Scientist: The target is the bacterial anaerobic ribonucleoside-triphosphate reductase activating protein.

Target sequence: MVLHYSHEQIVWQEVPGETSLAYTISGCPVGCKGCHSVDTWPKGSGQALTQDYLLARLMLYQDLISCVLFLGGEWQPHALLPLLRLAKEKGLKTCLYTGLDTVSGELQAELDYLKTGPWIAALGGLDSPNTNQRFVHLASGACLNQHFWRAP

Starting minibinder sequence: QSRREHILMLQIIQFFKDSPKVRAVLDKYDNDARKFLEFAFAVLSAKEMEELDEFLKESEERRRRKF

Co-folded model of the target and the binder:
Amino acid sequence: MVLHYSHEQIVWQEVPGETSLAYTISGCPVGCKGCHSVDTWPKGSGQALTQDYLLARLMLYQDLISCVLFLGGEWQPHALLPLLRLAKEKGLKTCLYTGLDTVSGELQAELDYLKTGPWIAALGGLDSPNTNQRFVHLASGACLNQHFWRAP
Amino acid sequence: QSRREHILMLQIIQFFKDSPKVRAVLDKYDNDARKFLEFAFAVLSAKEMEELDEFLKESEERRRRKF
């Protein structure tokens, strides 16, 4: 099984303190409630994100980025876990954005940062103090939501 | 040197990933964003600059949707 992505982007606000290579994972299942980047394509649509492909992309940015961000992908943990491990092997931090309230301990073990919580328009996103969403540094247990409240 | 210059450097690397001339600039200035930008802009055509500008605008719009 191989993840597919619909968008690759350099981001610098989505993981506080990090400069990240971000992948929007395509094929979000019907039950993925917090994914705003839902494509109309079937599961497995988009460009294949293999280990070899990711390695080539990480080498392009060697010493220029600090983190890899996956927007989604937790519904295919057997495909996601090797990618997280590859990023860690290359000395990069890892982050997952999910619309779920939690993910497996196996996934958490490979993450430095985790954003949980579905998108609820009345509560807003991470830039709202009233959000249901949580952005956490997993090793310390620290909630980092406050870092999103100061962004212009 | 500045965070903005570093980010712009990364965005240019992303957009022009298959460009031999941008790659040559990167090979020389991979740790100096200001020099990278100076020489990258010197080798880009007017058309490439227009395409880059469109890419940067689209990237900004997409990031705002994520919140």
């Amino acid at each position: 099984m191989v993840l597919h992505y619909s968008h690759e982007q350099i981001v610098w606000q989505e993981v506080p303190g990090e400069t990240s290579l971000a992948y929007t994972i395509s094929g979000c299942p019907v039950g993925c409630k917090g994914c705003h980047s839902v494509d109309t394509w079937p599961k497995g649509s988009g460009q294949a994100l293999t280990q070899d492909y990711l390695l080539a992309r990480l080498m392009l940015y060697q010493d220029l980025i600090s983190c890899v961000l996956f927007l989604g992908g937790e519904w295919q943990p057997h495909a996601l876990l090797p990618l997280l491990r590859l990023a860690k092997e290359k000395g990069l931090k890892t982050c997952l954005y999910t619309g779920l309230d939690t993910v497996s301990g196996e996934l958490q073990a490979e993450l430095d940062y985790l954003k949980t919580g579905p998108w609820i328009a009345a509560l807003g996103g991470l830039d709202s103090p009233n959000t249901n969403q949580r952005f956490v540094h997993l090793a310390s247990g620290a909630c980092l939501n406050q870092h999103f409240w100061r962004a212009p | 040197q500045s965070r903005r210059e570093h980010i712009l450097m990364l965005q240019i690397i992303q957009f022009f990933k298959d460009s031999p001339k941008v790659r040559a600039v990167l090979d020389k200035y991979d740790n100096d964003a200001r020099k990278f930008l100076e020489f990258a802009f010197a080798v880009l055509s007017a058309k490439e600059m227009e395409e880059l500008d469109e890419f940067l605008k689209e990237s900004e719009e997409r990031r705002r949707r994520k919140f």

Colleague: All structures and binding effects here are computational predictions, not experimental measurements.

Scientist: What does the first step, p.Lys17Met + p.Ser59Arg, do to the binder?

Colleague: It is predicted to be damaging, so the starting design remains the running best. The binder's loop residue Lys17 rests against target Arg57, and the backbone of Ser59, in helix 4, hydrogen-bonds to target Gln9. The variant cannot be placed reliably on the target, and neither substitution can be blamed alone.

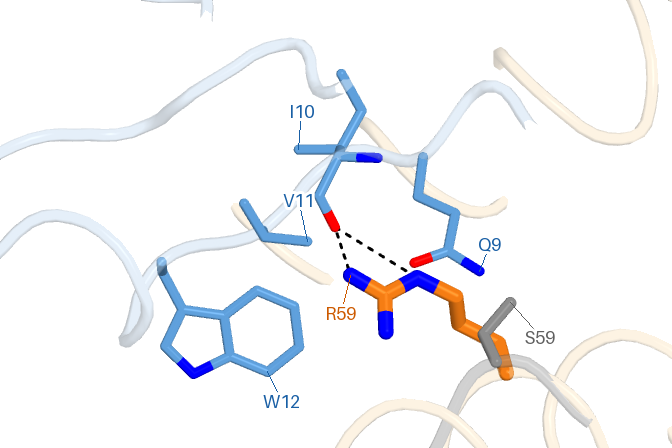
Binder p.Ser59Arg, with the old side chain gray, the new one orange, and target Gln9 to Trp12 blue. Throughout, dashed lines are the polar contacts of just the one model drawn; the text follows the consensus of the predictions, so the two can differ.

Scientist: What about p.Arg63Tyr, also in helix 4?

Colleague: Predicted affinity is lower, so Arg63 stays. It lies across target Gln9, Val11 and Trp12 and hydrogen-bonds to Gln13. The variant's binding mode is uncertain, but a rigid ring may be unable to combine that packing with arginine's polar reach.

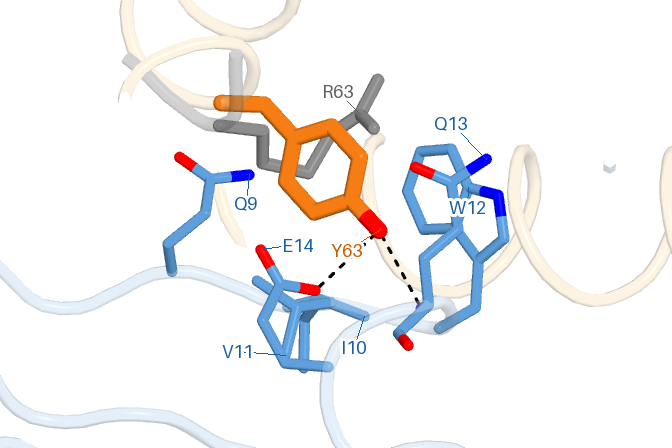
Binder p.Arg63Tyr beside target Gln9 to Glu14.

Scientist: How does p.Arg3Pro + p.Ser59Pro fare?

Colleague: It is a large predicted loss and is dropped. Arg3, in binder helix 1, hydrogen-bonds to the backbone of target Trp12, while Ser59 bonds to target Gln9. No dependable pose emerges with the prolines. Proline lacks a backbone NH and could disrupt either helix, though the two effects are not separated.

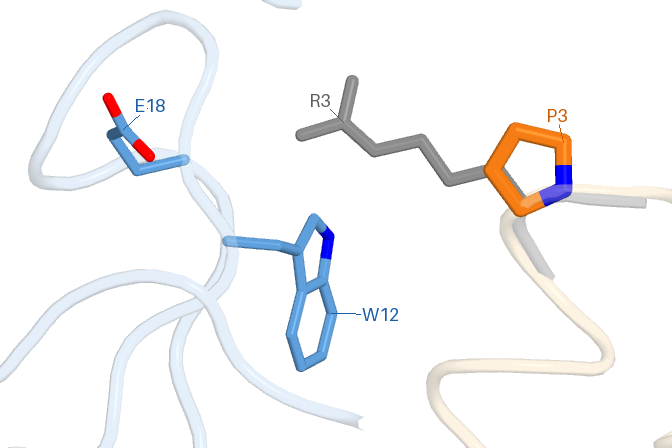
Binder p.Arg3Pro, laid onto the earlier design's pose, near target Trp12 and Glu18.

Scientist: And p.Asp30Arg, in a binder loop?

Colleague: It is predicted to be strongly advantageous and becomes the running best. Asp30 only grazes target Leu64, whereas arginine packs against it and hydrogen-bonds to the target backbone at Leu60 and Gln62. The backbone of binder Gln14 also gains a bond to target Tyr61. Arginine's length and hydrogen-bond donors probably suit carbonyls that aspartate cannot satisfy.

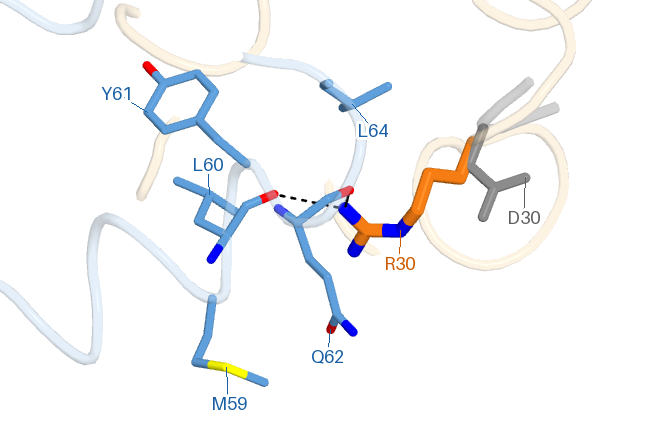
Binder p.Asp30Arg with target Leu60, Gln62 and Leu64.

Scientist: With Arg30 in place, what does p.Met9Phe do?

Colleague: It is predicted to be deleterious, so Met9 is kept in helix 1. Both side chains touch target Leu64, and the variant even adds a salt bridge from binder Arg65 to target Asp39. The contacts do not explain the loss.

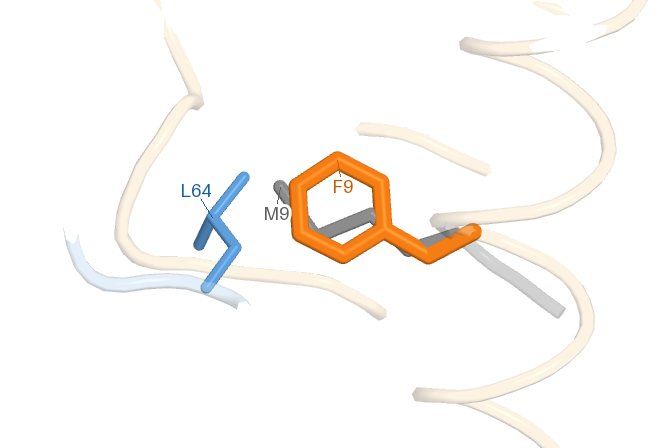
Binder p.Met9Phe beside target Leu64.

Scientist: What happens with p.Lys66Ser in helix 4?

Colleague: It is predicted to be neutral, leaving the running best unchanged. Lys66 leans on target Trp119, while serine makes no lasting contact, and binder Phe67 also loses its packing against target Leu71. The lysine's contact seems to contribute little.

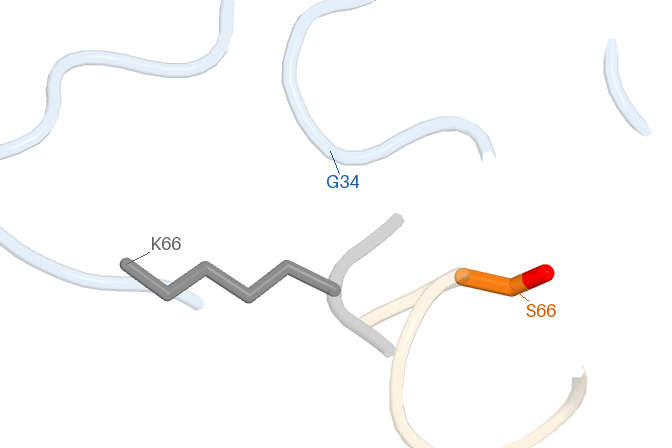
Binder p.Lys66Ser near target Gly34, with the old binder laid onto the new pose.

Scientist: How about p.Gln11Ile + p.Gln14Trp in helix 1?

Colleague: The pair is a predicted loss and is not kept. Ile11 packs more closely on target Trp12. Trp14 keeps the bond to the backbone of target Glu8 and packs against that residue, but loses the bond to target Tyr61. Binder Leu10 gains contact with target Thr19, while binder Ser59 and Arg62 let go of target Gln9 and His7. Added bulk may shift helix 4 away.

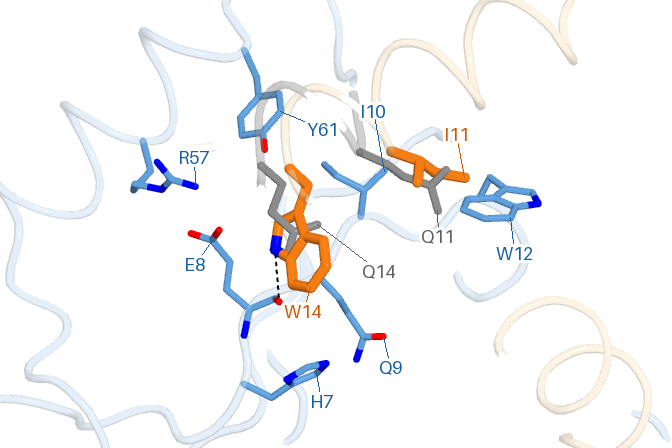
Binder p.Gln11Ile + p.Gln14Trp with target His7, Glu8, Trp12 and Tyr61.

Scientist: What does p.Phe67Trp do at the binder's C-terminus?

Colleague: It is predicted to be tolerated, without benefit, so Phe67 stays. Either ring sits against target Leu71 and Tyr97. The tryptophan's backbone adds a hydrogen bond to target Gln133, apparently to little effect.

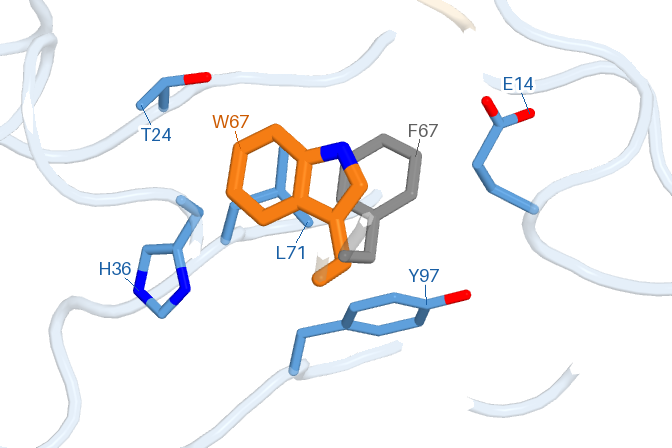
Binder p.Phe67Trp with target His36, Leu71 and Tyr97.

Scientist: And p.Arg62Asp + p.Lys66Arg, both in helix 4?

Colleague: Predicted affinity is lower, and neither is carried forward. Arg62 packs against and hydrogen-bonds to target His7, which aspartate hardly reaches. Arg66 trades target Trp119 for a bond to Gln9 and a salt bridge with Glu14. Some contacts appear elsewhere, but the binder loses hydrogen bonds from Gln14, Ser59 and Arg63 to target Tyr61, Gln9 and Gln13, respectively. The losses may outweigh the gains, though neither substitution is isolated.

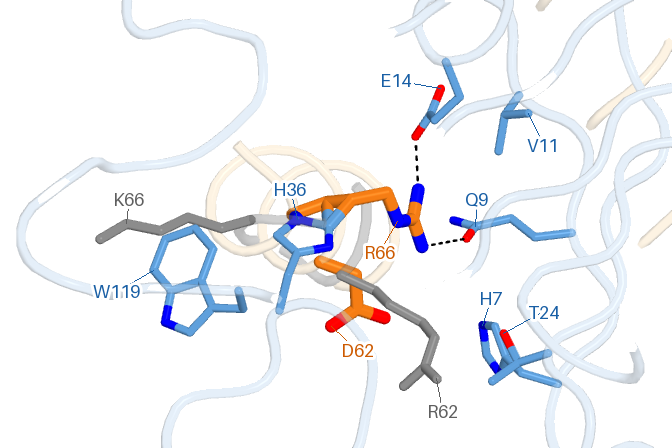
Binder p.Arg62Asp + p.Lys66Arg with target His7, Gln9, Glu14 and Trp119.

Scientist: What is the effect of p.Arg30Tyr?

Colleague: It is predicted to be severely damaging, so Arg30 stays. The variant has no reliable placement on the target. Tyrosine's stiff ring and single hydroxyl probably cannot reproduce arginine's bonds to the backbone of target Leu60 and Gln62.

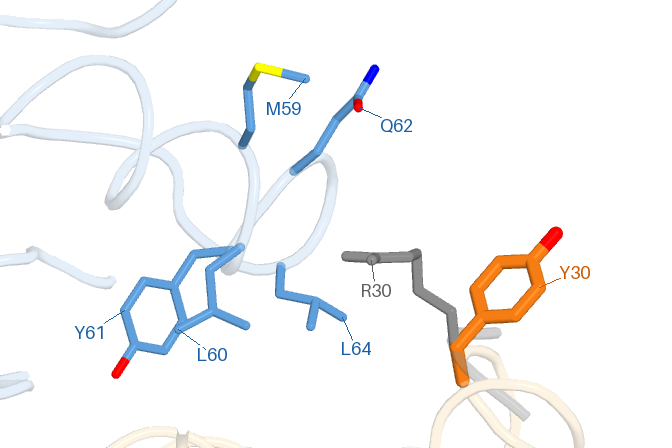
Binder p.Arg30Tyr near target Leu60, Gln62 and Leu64.

Scientist: How does p.Gln14Asp compare with the running best?

Colleague: Predicted affinity is about the same, and Gln14 is retained. Aspartate keeps the bond from its own backbone to target Tyr61, but loses the one to target Glu8 and brings a negative charge near that glutamate. Binder Lys17 also comes close to the like-charged target Arg57. Why this carries no clear cost is not evident from the contacts.

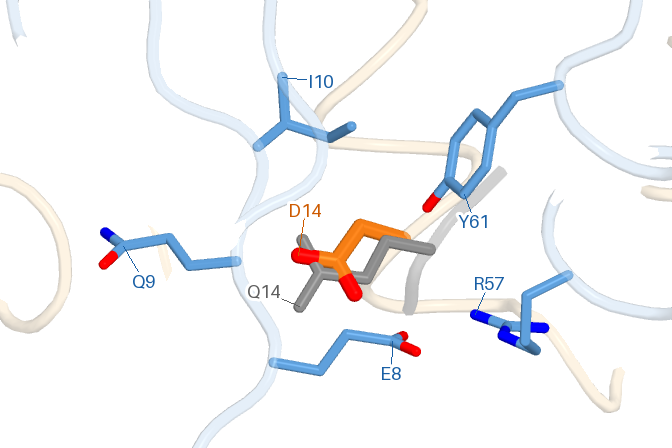
Binder p.Gln14Asp with target Glu8, Arg57 and Tyr61.

Scientist: What about p.Leu10Phe in helix 1?

Colleague: Predicted affinity is far lower, so Leu10 stays. It nestles among target Ile10, Tyr61, Leu64 and Ile65, and no convincing complex is modelled with phenylalanine. This hydrophobic pocket probably fits a branched aliphatic side chain but lacks room for the ring.

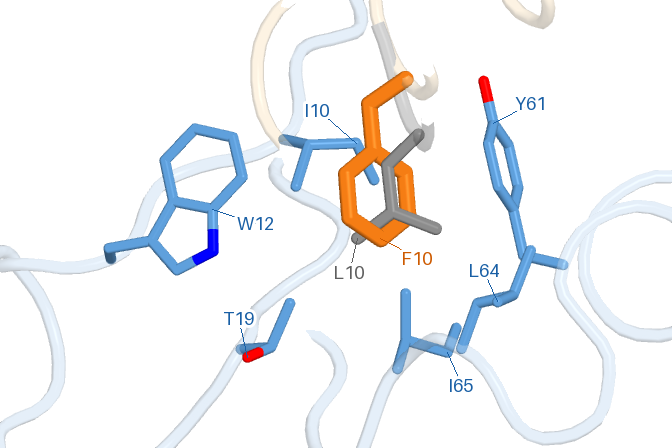
Binder p.Leu10Phe amid target Ile10, Tyr61, Leu64 and Ile65.

Scientist: And p.Gln14Tyr?

Colleague: It is predicted to be deleterious and is set aside. Like tryptophan, tyrosine packs against target Glu8 and bonds to its backbone, but gives up the bond to target Tyr61. Binder Ser59 again loses target Gln9, and binder Lys66 leaves target Trp119. Both aromatic variants suggest that bulk here disturbs the seating of helix 4.

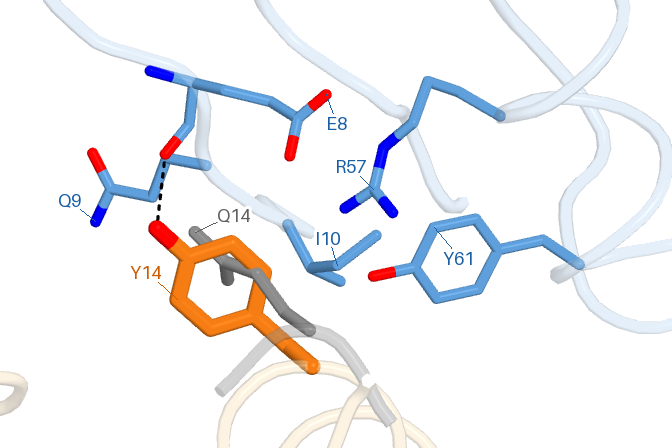
Binder p.Gln14Tyr with target Glu8, Gln9 and Tyr61.

Scientist: What does p.Arg30Gln give?

Colleague: A predicted loss, so arginine remains. Glutamine only brushes target Leu64 and makes neither bond to the target backbone, and the link from binder Gln14 to target Tyr61 disappears too. Donating hydrogen bonds seems insufficient here without arginine's reach or charge.

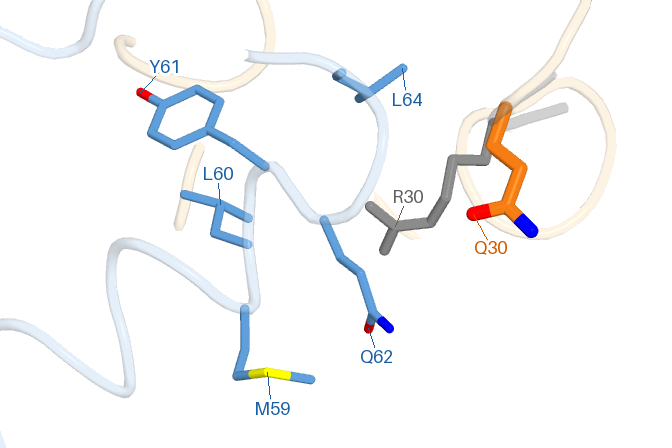
Binder p.Arg30Gln beside target Leu60, Gln62 and Leu64.

Scientist: How does p.Phe67Tyr fare?

Colleague: It is predicted to be neutral and is not adopted. Tyrosine preserves the packing against target Leu71 and Tyr97, and its backbone bonds to target Gln133. The choice of aromatic ring appears to matter little at this terminus.

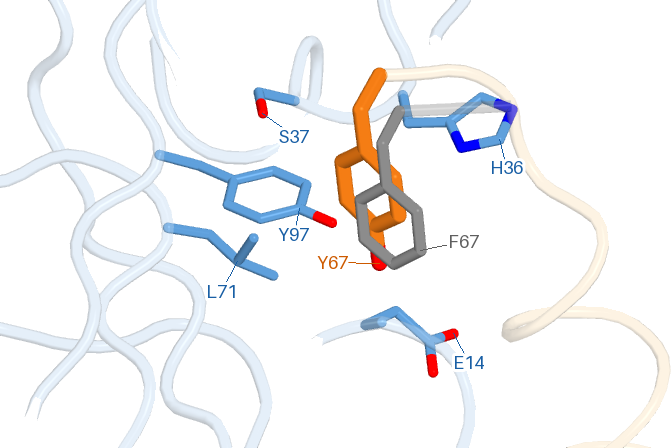
Binder p.Phe67Tyr with target His36, Leu71 and Tyr97.

Scientist: What about p.Lys17Ala, in the loop after helix 1?

Colleague: It is predicted to be beneficial and joins Arg30 in the running best. Lysine lies against target Arg57, whereas alanine only skims target Arg57 and Leu60. The backbone bond from binder Gln14 to target Tyr61 is lost, so the gain may come from relieving repulsion between positive charges. Methionine also removes that charge in the first step, but its effect cannot be separated from p.Ser59Arg.

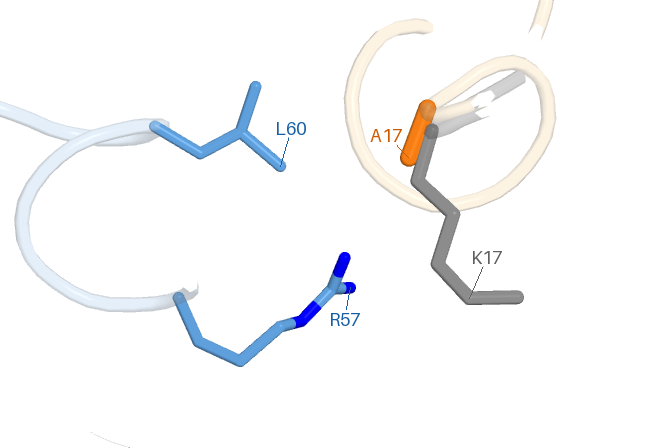
Binder p.Lys17Ala near target Arg57 and Leu60.

Scientist: On that background, what does p.Gln14Asn do?

Colleague: Predicted affinity is higher, making this the running best. Glutamine bonds to the backbone of target Glu8. Asparagine instead hydrogen-bonds to the side chains of target Glu8 and Tyr61, and its own backbone bonds to Tyr61. Binder Arg63 also gains packing against target Val11. The shorter amide probably fits this polar site without aspartate's charge or an aromatic ring's bulk.

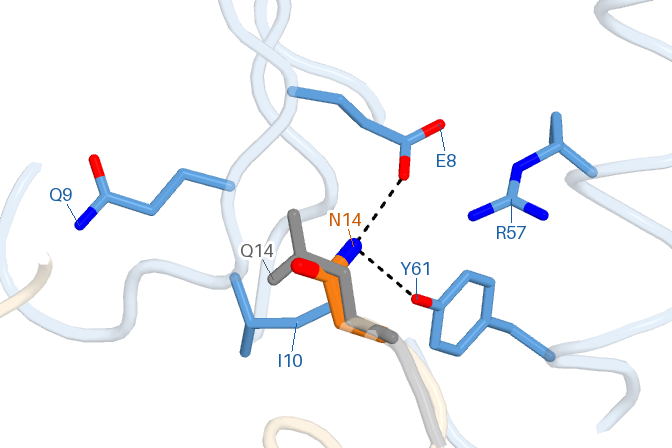
Binder p.Gln14Asn with target Glu8, Arg57 and Tyr61.

Scientist: And p.Phe67Gln?

Colleague: It is predicted to be tolerated, with no gain, so the running best stands. Glutamine loses target Leu71 but still touches Tyr97, and its backbone keeps the bond to target Gln133 that Phe67 now makes while adding one to target Lys115. An aromatic ring seems dispensable here.

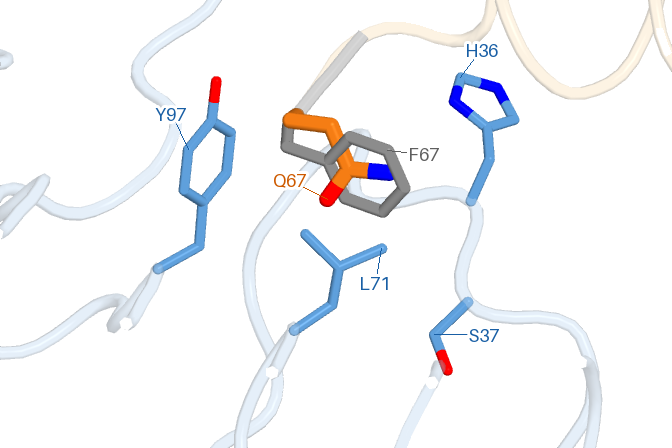
Binder p.Phe67Gln near target His36, Leu71 and Tyr97.

Scientist: What happens with p.Lys66Leu + p.Phe67Arg?

Colleague: The pair is a predicted gain and becomes the running best. Leu66 exchanges the lysine's contact with target Trp119 for packing against Glu14, His36 and Leu71. Arg67 leaves target Leu71, Tyr97 and Gln133 to lie against Glu14 and Phe148. It forms a salt bridge with target Glu14, a hydrogen bond to Gln13 and a backbone-to-backbone bond with Leu126. Elsewhere, binder Arg30 loses its packing on target Leu64. Leucine may take over the hydrophobic patch while arginine engages polar partners, but neither can be credited alone.

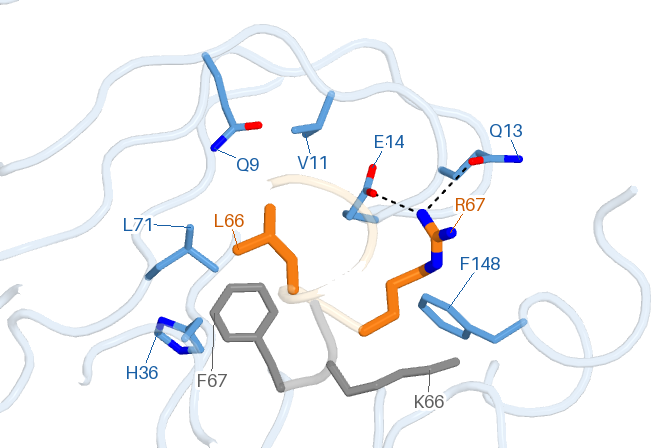
Binder p.Lys66Leu + p.Phe67Arg with target Gln13, Glu14, His36, Leu71 and Phe148, the old binder laid onto the new pose.

Scientist: Which design ranks highest overall?

Colleague: The one carrying p.Gln14Asn + p.Lys17Ala + p.Asp30Arg + p.Lys66Leu + p.Phe67Arg. Its predicted affinity is far higher than the starting design's, and its interface is modelled with confidence.

Its sequence is: QSRREHILMLQIINFFADSPKVRAVLDKYRNDARKFLEFAFAVLSAKEMEELDEFLKESEERRRRLR

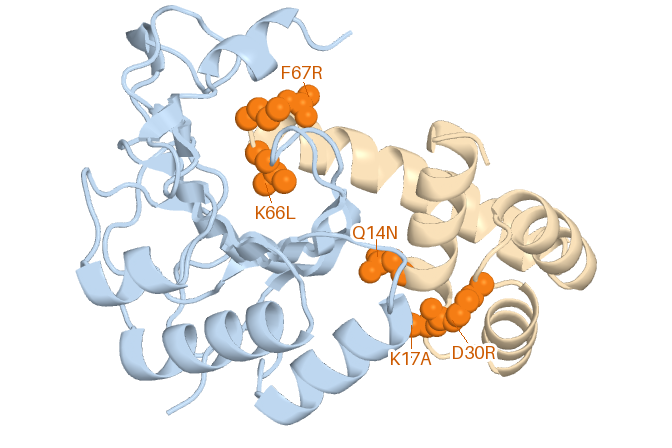
The whole final complex, with the target pale blue, the binder pale orange, and side chains that differ from the start as orange spheres.

Scientist: So what does this target want from a binder?

Colleague: The predictions favor a binder whose helix 1 covers the target's hydrophobic surface, with Leu10 among target Ile10, Tyr61, Leu64 and Ile65, and Met9 alongside. They favor a short, neutral amide at binder position 14 for target Glu8 and Tyr61, a small uncharged residue at 17 opposite target Arg57, and arginine at 30 to reach the target backbone at Leu60 and Gln62.

At the binder's other end, they favor keeping Arg62 and Arg63 along the target stretch from His7 to Glu14, and pairing Leu66 with Arg67 around target Leu71 and Glu14. Position 67 is otherwise permissive among the residues tried.

The predictions argue against the aromatic replacements at binder positions 9, 10, 14, 30 and 63, especially 10 and 30, and against shorter polar residues at 30. Prolines in the contacting helices and aspartate at 62 also look unfavorable, though that evidence comes only from paired substitutions.